Q: The target is a PIN domain-containing protein from Cytophagales: MNLVVDTNIVFSAILNTNSRIANILTKPDSGLIFHAPTYLLSELVEHRQKLKKALKLSTSEILELTHLVTHRIHFIEEEQVSSQNWITADQLTAAVDSDDIAFVALALELKCALWTGDKKLQREISDIEILSTNLLEGMIKS

The starting design is a 65-residue minibinder: MRYTEEELHKYAQKFHERFPGLTKEEAEVLFIGGFRAFREETGSRMRPRHFYGYLVNVMEKYLAQ

Co-folded model of the target and the binder:
């Protein structure tokens, strides 16, 4: 099953590598194929100091932890998403955070669900399937 | 909105590298001018990196005709 993973899912896994989220991201043979826009990598760089302070880690430690959490994620370049899906995602995210544009665009392109804990996205966007961690776990355990 | 002039120039340069048949000036007019016009006309909140993905695909579709 293909999934797009949002920034906060990755941050949650970095902040707690024993979490349900971290276990799902790092478990081999889960039947899940993770995708993210390269925009997520930019977000990780922008928030690196915040993550370091929260975890009290060195630069090399946070980089290694980030790699552990993200090494199974397929990062998709912006030009691999069609112009129509960029326009549609831009329109769909008008009432939510514009930071979500890239994730919604990729989910439209891949015709797959977006894995997020953001309940506002779940309420406001119906053109793609939005999966919480609880819903995702229920699907893979059955 | 949440972009810098540095990001805008970075992606204008990346756009030129993608379409080397354009001069640097032509690529900058298309990308930077296009980005600013697109945001003004549509109210879009795209960052330069998002617009790069959009514009490359518009350009490729145009050239394939």
């Amino acid at each position: 099953m293909n999934l797009v993973v949002d920034t906060n899912i990755v941050f949650s896994a970095i902040l707690n590598t024993n979490s349900r989220i971290a276990n799902i991201l790092t478990k081999p043979d889960s039947g899940l194929i993770f995708h993210a826009p390269t925009y997520l990598l930019s977000e990780l760089v922008e928030h690196r100091q915040k993550l370091k302070k929260a975890l009290k880690l060195s630069t090399s430690e946070i980089l290694e932890l980030t790699h552990l959490v993200t090494h199974r994620i397929h990062f998709i370049e912006e030009e691999q998403v069609s112009s129509q899906n960029w326009i549609t995602a831009d329109q769909l995210t008008a009432a939510v955070d514009s930071d979500d544009i890239a994730f919604v665009a990729l989910a439209l392109e891949l015709k797959c669900a977006l894995w997020t804990g953001d309940k506002k996205l779940q309420r406001e966007i119906s053109d793609i399937e939005i999966l919480s961690t609880n819903l995702l776990e229920g699907m893979i355990k059955s | 909105m949440r972009y810098t002039e540095e990001e805008l120039h970075k992606y204008a340069q990346k756009f030129h590298e993608r379409f080397p048949g354009l001069t640097k000036e032509e690529a900058e007019v298309l990308f930077i001018g296009g980005f600013r016009a697109f945001r003004e006309e549509t109210g879009s909140r795209m960052r330069p990196r998002h617009f790069y993905g959009y514009l490359v695909n518009v350009m490729e579709k145009y050239l394939a005709q």

Where do they meet?

A: The binder's third helix and the loop before it cover the target's Trp86 and Ile87, neighbouring Tyr39, and acidic residues including Glu78, Glu79, Asp90 and Asp99. All structures and binding outcomes here are computational estimates, and none has been measured. Each step makes replacements in the binder and is compared with the working design, the best so far.

Q: What happens with Arg49 to Tyr and His50 to Trp?

A: In the third helix, Arg49 touches target Tyr39, hydrogen-bonds to Ser42 and forms a salt bridge with Glu78, while His50 rests on target Trp86. The variant ranks worse and has no reliable pose. Two bulky rings may crowd this patch.

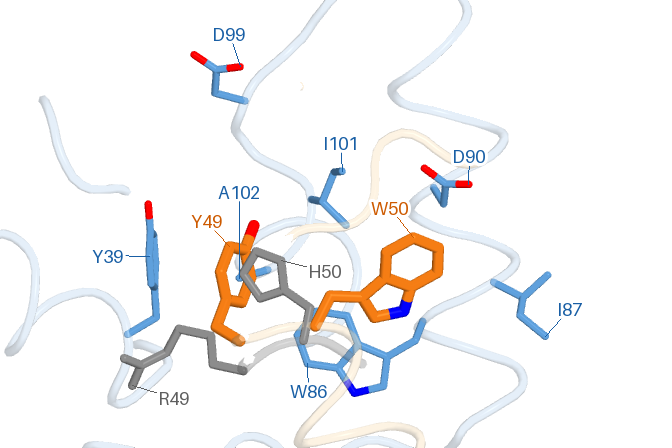
Arg49 to Tyr and His50 to Trp near target Tyr39 and Trp86, with old side chains gray, new ones orange and target residues blue. Here and below, any dashes link polar atoms that lie close in one sampled model; the discussion ignores those that don't recur across predictions.

Q: And Arg45 to Glu with His50 to Met?

A: Arg45, in the loop, hydrogen-bonds to the target backbone at Ala94 and Val96 and touches Ser98; His50 meets target Trp86. Predicted affinity holds about level, so the starting design stays. Glu45 loses those bonds, while Met50 adds target Ile101, so a loss and a gain may cancel.

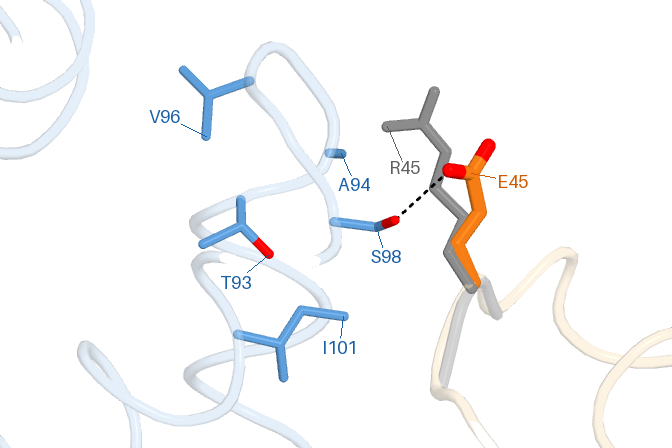
Arg45 to Glu beside target Ala94, Val96 and Ser98.

Q: What about His50 to Arg and Tyr54 to Ile?

A: Both touch target Trp86, and Tyr54, one helical turn along, also covers Ser83 and Ile87. This ranks far worse, with no dependable pose. Losing the broad ring or placing a charge on a hydrophobic patch could each be responsible.

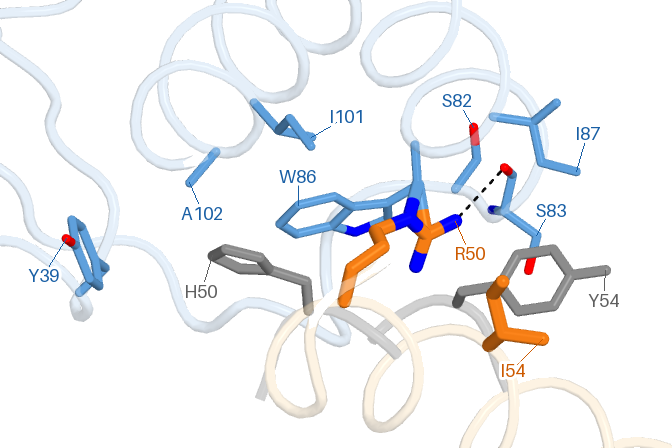
His50 to Arg and Tyr54 to Ile around target Trp86 and Ile87.

Q: How does Asn57 to Met fare?

A: Asn57, in the third helix, hydrogen-bonds to the target backbone at Glu79 and Val81 and touches Ser82 and Ser83. Predicted affinity falls sharply, and the binder's placement becomes uncertain. Methionine's side chain is longer and cannot supply those bonds, which probably explains it.

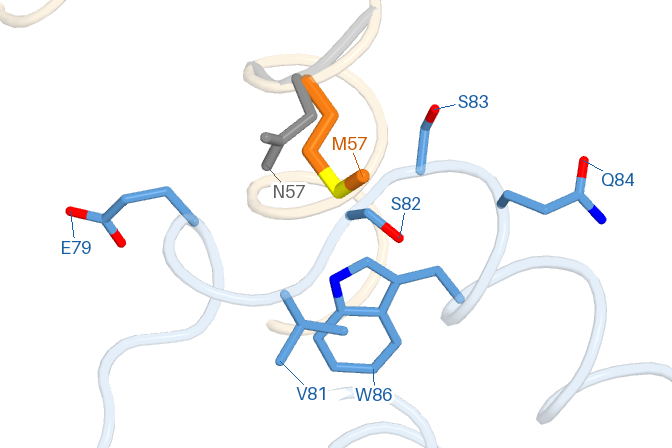
Asn57 to Met, overlaid on the earlier pose, near target Glu79 and Val81.

Q: And Arg45 to Leu with Asn57 to Thr?

A: Both original residues bond to target backbone, Arg45 at Ala94 and Val96, Asn57 at Glu79 and Val81. A weaker binder is expected, again without a trustworthy pose. Leucine cannot make such bonds and branched threonine may fit awkwardly, but their effects cannot be separated.

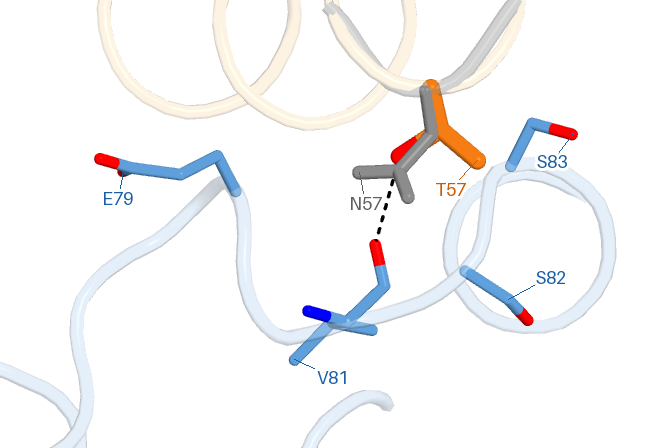
Asn57 to Thr beside target Glu79, Val81 and Ser83.

Q: What do Arg2 to Gln and Phe38 to Pro do?

A: Arg2, near the chain's start, has no lasting contact; Phe38, in the second helix, leans on target Ile87. The pair ranks worse. Neither new residue holds the target, and proline, lacking a backbone NH, may also disturb the helix.

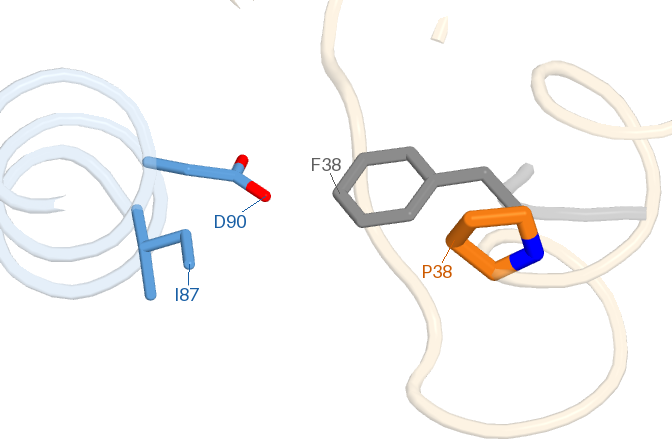
Phe38 to Pro near target Ile87 and Asp90.

Q: What about Arg47 to Lys and Lys61 to Glu?

A: Arg47, in the loop, only grazes target Tyr39 and Glu43, and Lys61, in the third helix, makes no consistent contact. Predicted affinity rises, and this becomes the working design. Lys47 forms a salt bridge with target Asp99, as does binder Arg49, which gives up target Ser42. Glu61 brushes target Ser83. Better charge pairing may help, though neither replacement is tested alone.

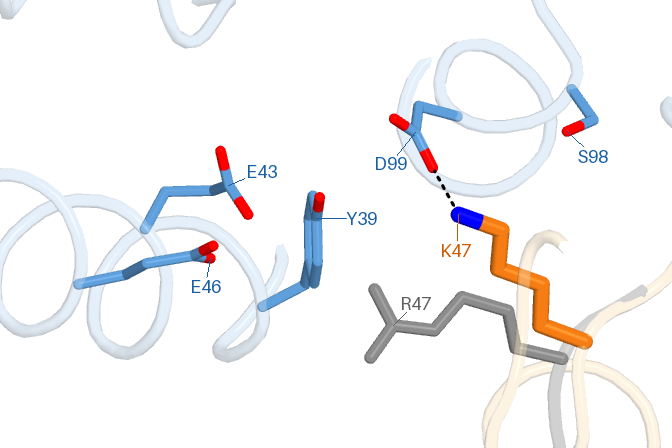
Arg47 to Lys near target Tyr39 and Asp99.

Q: And Phe38 to Met with His50 to Met?

A: Phe38 touches target Ile87, and His50 now meets target Trp86 and Ile101. The result ranks better, and both are kept. The methionines retain the same partners, perhaps fitting these hydrophobic surfaces more closely through their flexibility. Salt bridges also shift, with binder Arg49 returning from target Asp99 to Glu78, so the cause is unclear.

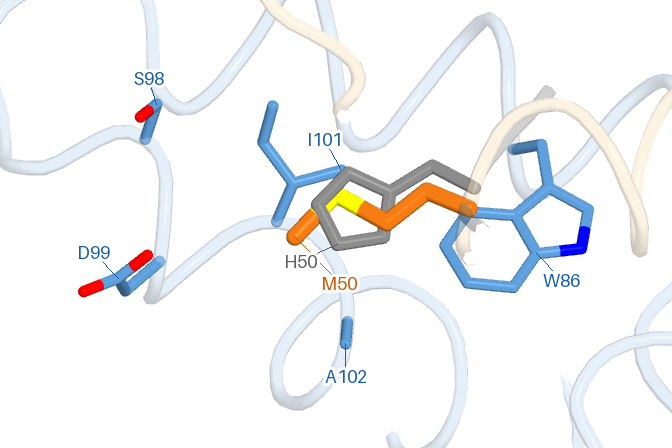
His50 to Met against target Trp86 and Ile101.

Q: What follows from Asn57 to Ser?

A: Asn57 still bonds to the target backbone at Glu79 and Val81 and touches Ser83. The serine version is expected to be a stronger binder and is carried forward. It keeps both bonds and adds target Ser82, while binder Glu61 gains a bond to the backbone of target Ser83. A smaller polar side chain likely lets the helix settle closer.

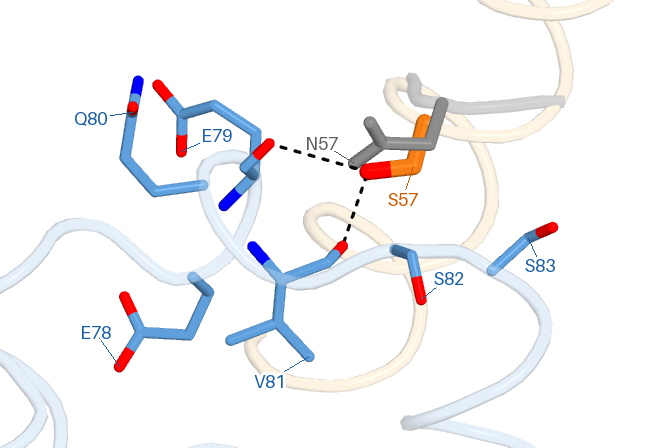
Asn57 to Ser beside target Glu79, Val81, Ser82 and Ser83.

Q: And Met46 to Leu?

A: This loop residue lies against target Trp86 and Asp90. The ranking hardly moves, so methionine stays. Leucine keeps both contacts and adds target Ile101, suggesting that either hydrophobic side chain fills the space adequately.

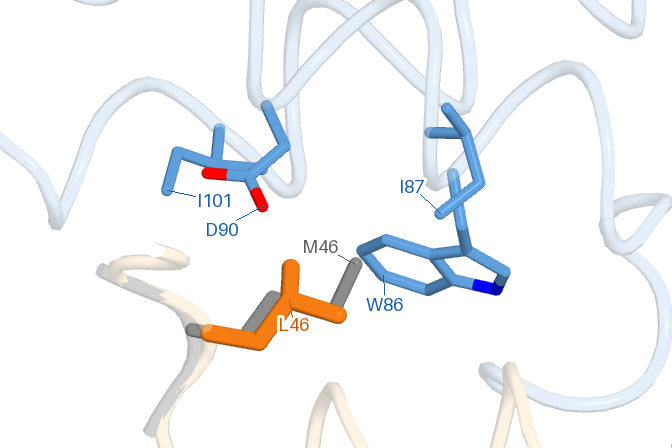
Met46 to Leu among target Trp86, Asp90 and Ile101.

Q: How about Arg49 to Gln and Val58 to Ala?

A: Arg49 now bonds to target Thr38, touches Tyr39 and pairs with Glu78; Val58, in the third helix, skims target Ser83. Predicted affinity rises, and both join the working design. Gln49 stays against target Tyr39 and hydrogen-bonds to Ser42 and Glu78, while Ala58 remains marginal. Neutral hydrogen bonds apparently can stand in for the salt bridge, though alanine may contribute too.

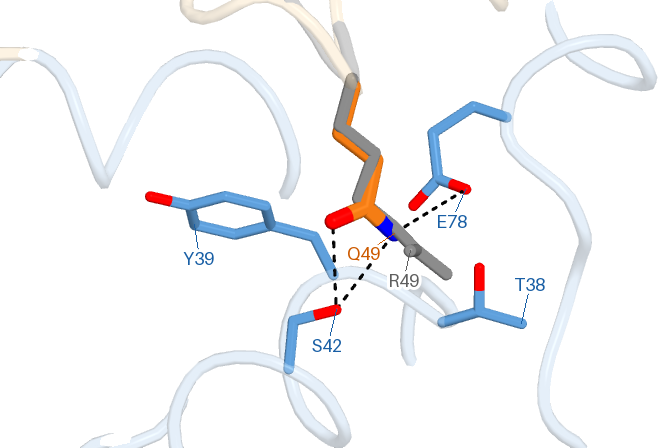
Arg49 to Gln near target Tyr39, Ser42 and Glu78.

Q: What happens with Arg36 to Lys and Met50 to His?

A: Arg36, in the second helix, has no regular partner, whereas Met50 by now reaches target Tyr39, Trp86, Asp99, Ile101 and Ala102. The variant ranks about the same and is not adopted. His50 keeps only the aromatic partners. New salt bridges, binder Arg45 to target Asp97 and binder Lys47 to target Glu46, may compensate.

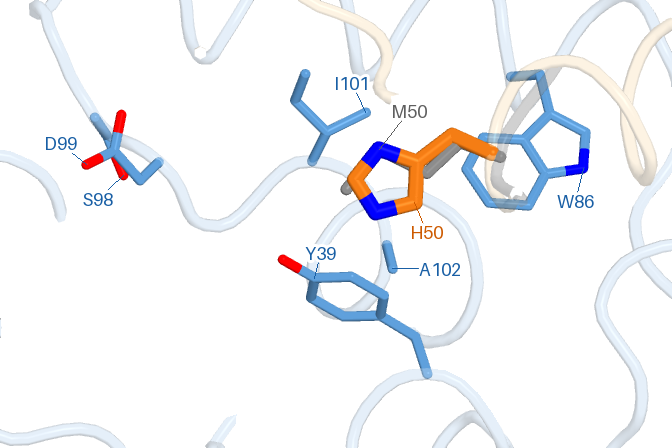
Met50 to His near target Tyr39, Trp86 and Ile101.

Q: And Gln49 to Lys with Met50 to Gln?

A: Gln49 bonds to target Ser42 and Glu78, and Met50 fills the patch around target Trp86 and Ile101. A much weaker binder is expected, with no credible pose. Lysine may miss glutamine's bonding geometry, or an amide may suit the hydrophobic patch poorly.

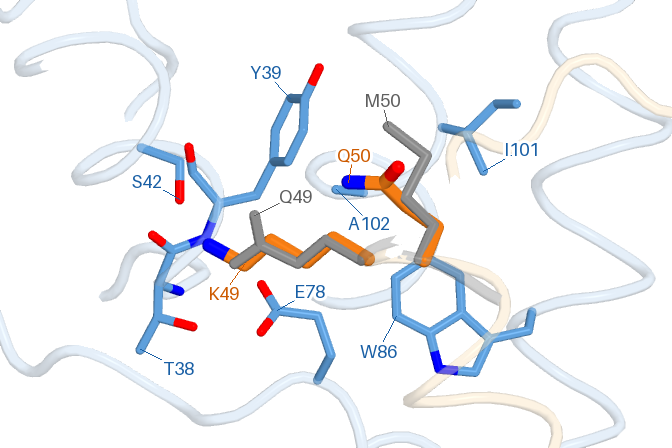
Gln49 to Lys and Met50 to Gln, overlaid on the earlier pose, near target Ser42, Glu78 and Trp86.

Q: What about Met38 to Trp and Tyr54 to Val?

A: Met38 touches target Ile87, and Tyr54 spans target Ser83, Trp86 and Ile87. Predicted affinity falls. Trp38 keeps its partner, but Val54 reaches only target Trp86. Lost coverage is a plausible cause, consistent with the earlier isoleucine variant.

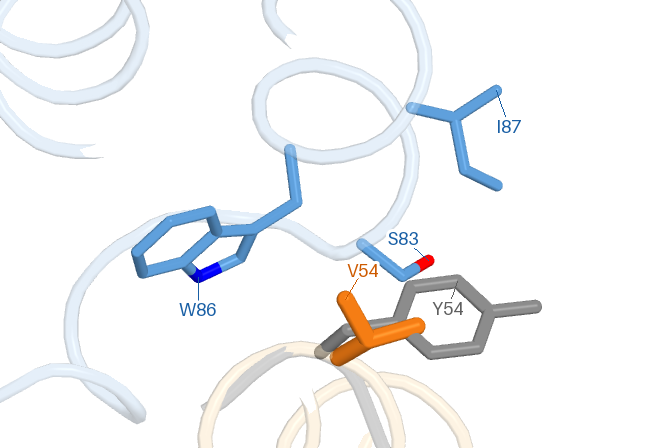
Tyr54 to Val facing target Ser83, Trp86 and Ile87.

Q: And Tyr52 to Val with Gly53 to Arg?

A: In the third helix, Tyr52 just grazes target Glu79, and Gly53 sits lightly against target Glu78, Glu79, Val81 and Trp86. This ranks far worse. Val52 loses touch, and although Arg53 forms a salt bridge with target Glu78, binder Gln49 loses its hold there. Arginine probably intrudes where glycine allows a close approach.

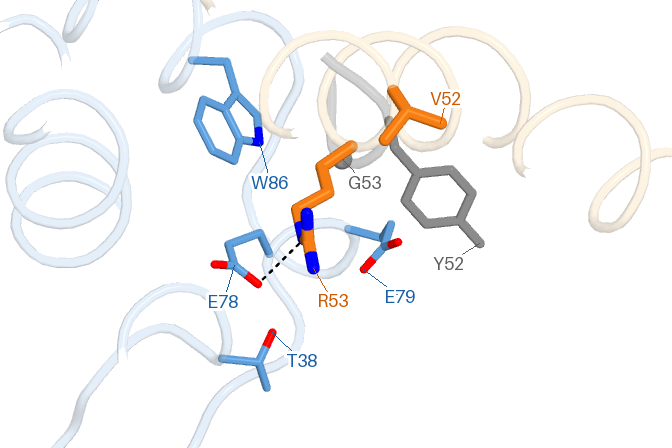
Gly53 to Arg and Tyr52 to Val near target Glu78, Glu79 and Trp86.

Q: What do Thr42 to Lys and Lys47 to Leu do?

A: Thr42, in the second helix, has no stable contact; Lys47 bonds to target Tyr39 and pairs with Asp99. Predicted affinity is essentially unchanged, and the working design stands. Lys42 stays unengaged, and Leu47 only leans on target Tyr39. Binder Arg2 picks up target Asp97 and Asp99, possibly offsetting the lost bridge.

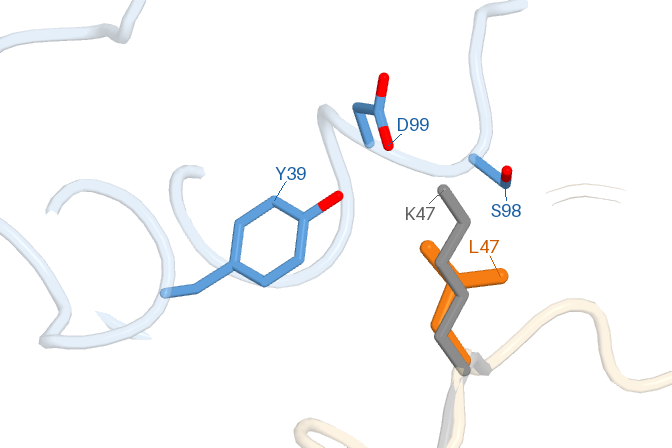
Lys47 to Leu beside target Tyr39 and Asp99.

Q: And Met38 to Ser with Met46 to Asn?

A: Met38 rests on target Ile87, and Met46 on target Trp86 and Asp90. Predicted affinity falls steeply. Ser38 loses contact and Asn46 scarcely reaches the surface, so these short polar residues likely leave the hydrophobic patch poorly covered.

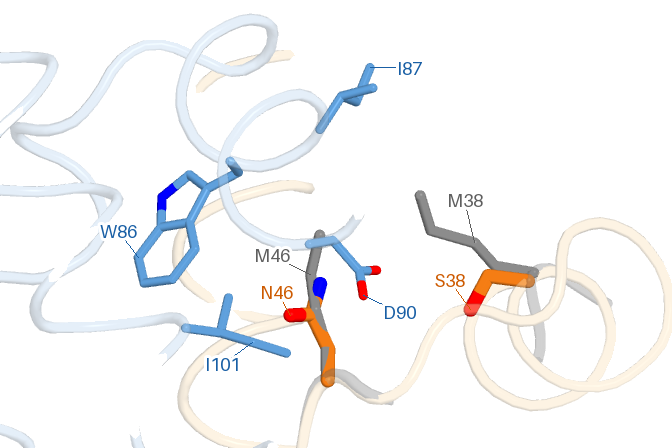
Met46 to Asn and Met38 to Ser near target Trp86 and Ile87.

Q: Which design is best overall?

A: The one carrying Phe38 to Met, Arg47 to Lys, Arg49 to Gln, His50 to Met, Asn57 to Ser, Val58 to Ala and Lys61 to Glu. It ranks far better than the start, with a confidently predicted interface: MRYTEEELHKYAQKFHERFPGLTKEEAEVLFIGGFRAMREETGSRMKPQMFYGYLVSAMEEYLAQ

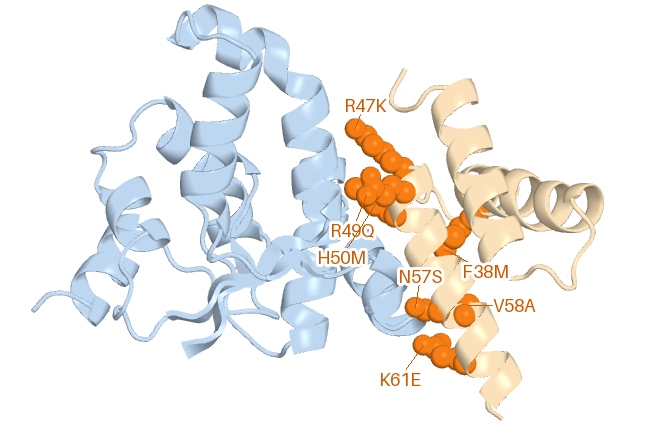
The final complex, with the target pale blue, the binder pale orange and side chains that differ from the start as orange spheres.

Q: What does this target want from a binder?

A: The predictions favor hydrophobic cover over target Trp86, Ile87 and Ile101, from binder Met38, Met or Leu at 46, Met50 and Tyr54, with histidine tolerated at 50. Around that, they favor polar partners: binder Ser57 for the target backbone at Glu79 and Val81, and binder Gln49 for target Ser42 and Glu78. Binder Ser44 and Arg45 hold the edge near target Asp90, and Lys47 pairs with target Asp99, though 45 and 47 appear more forgiving.

The clearest thing to avoid is a long nonpolar side chain at binder position 57. Paired replacements also argue against bulk at 53, large aromatics at 49 and 50 together, smaller aliphatic residues at 54, proline at 38, and short polar residues at 38 and 46. Although the site is acidic, an added positive charge does not by itself raise predicted affinity.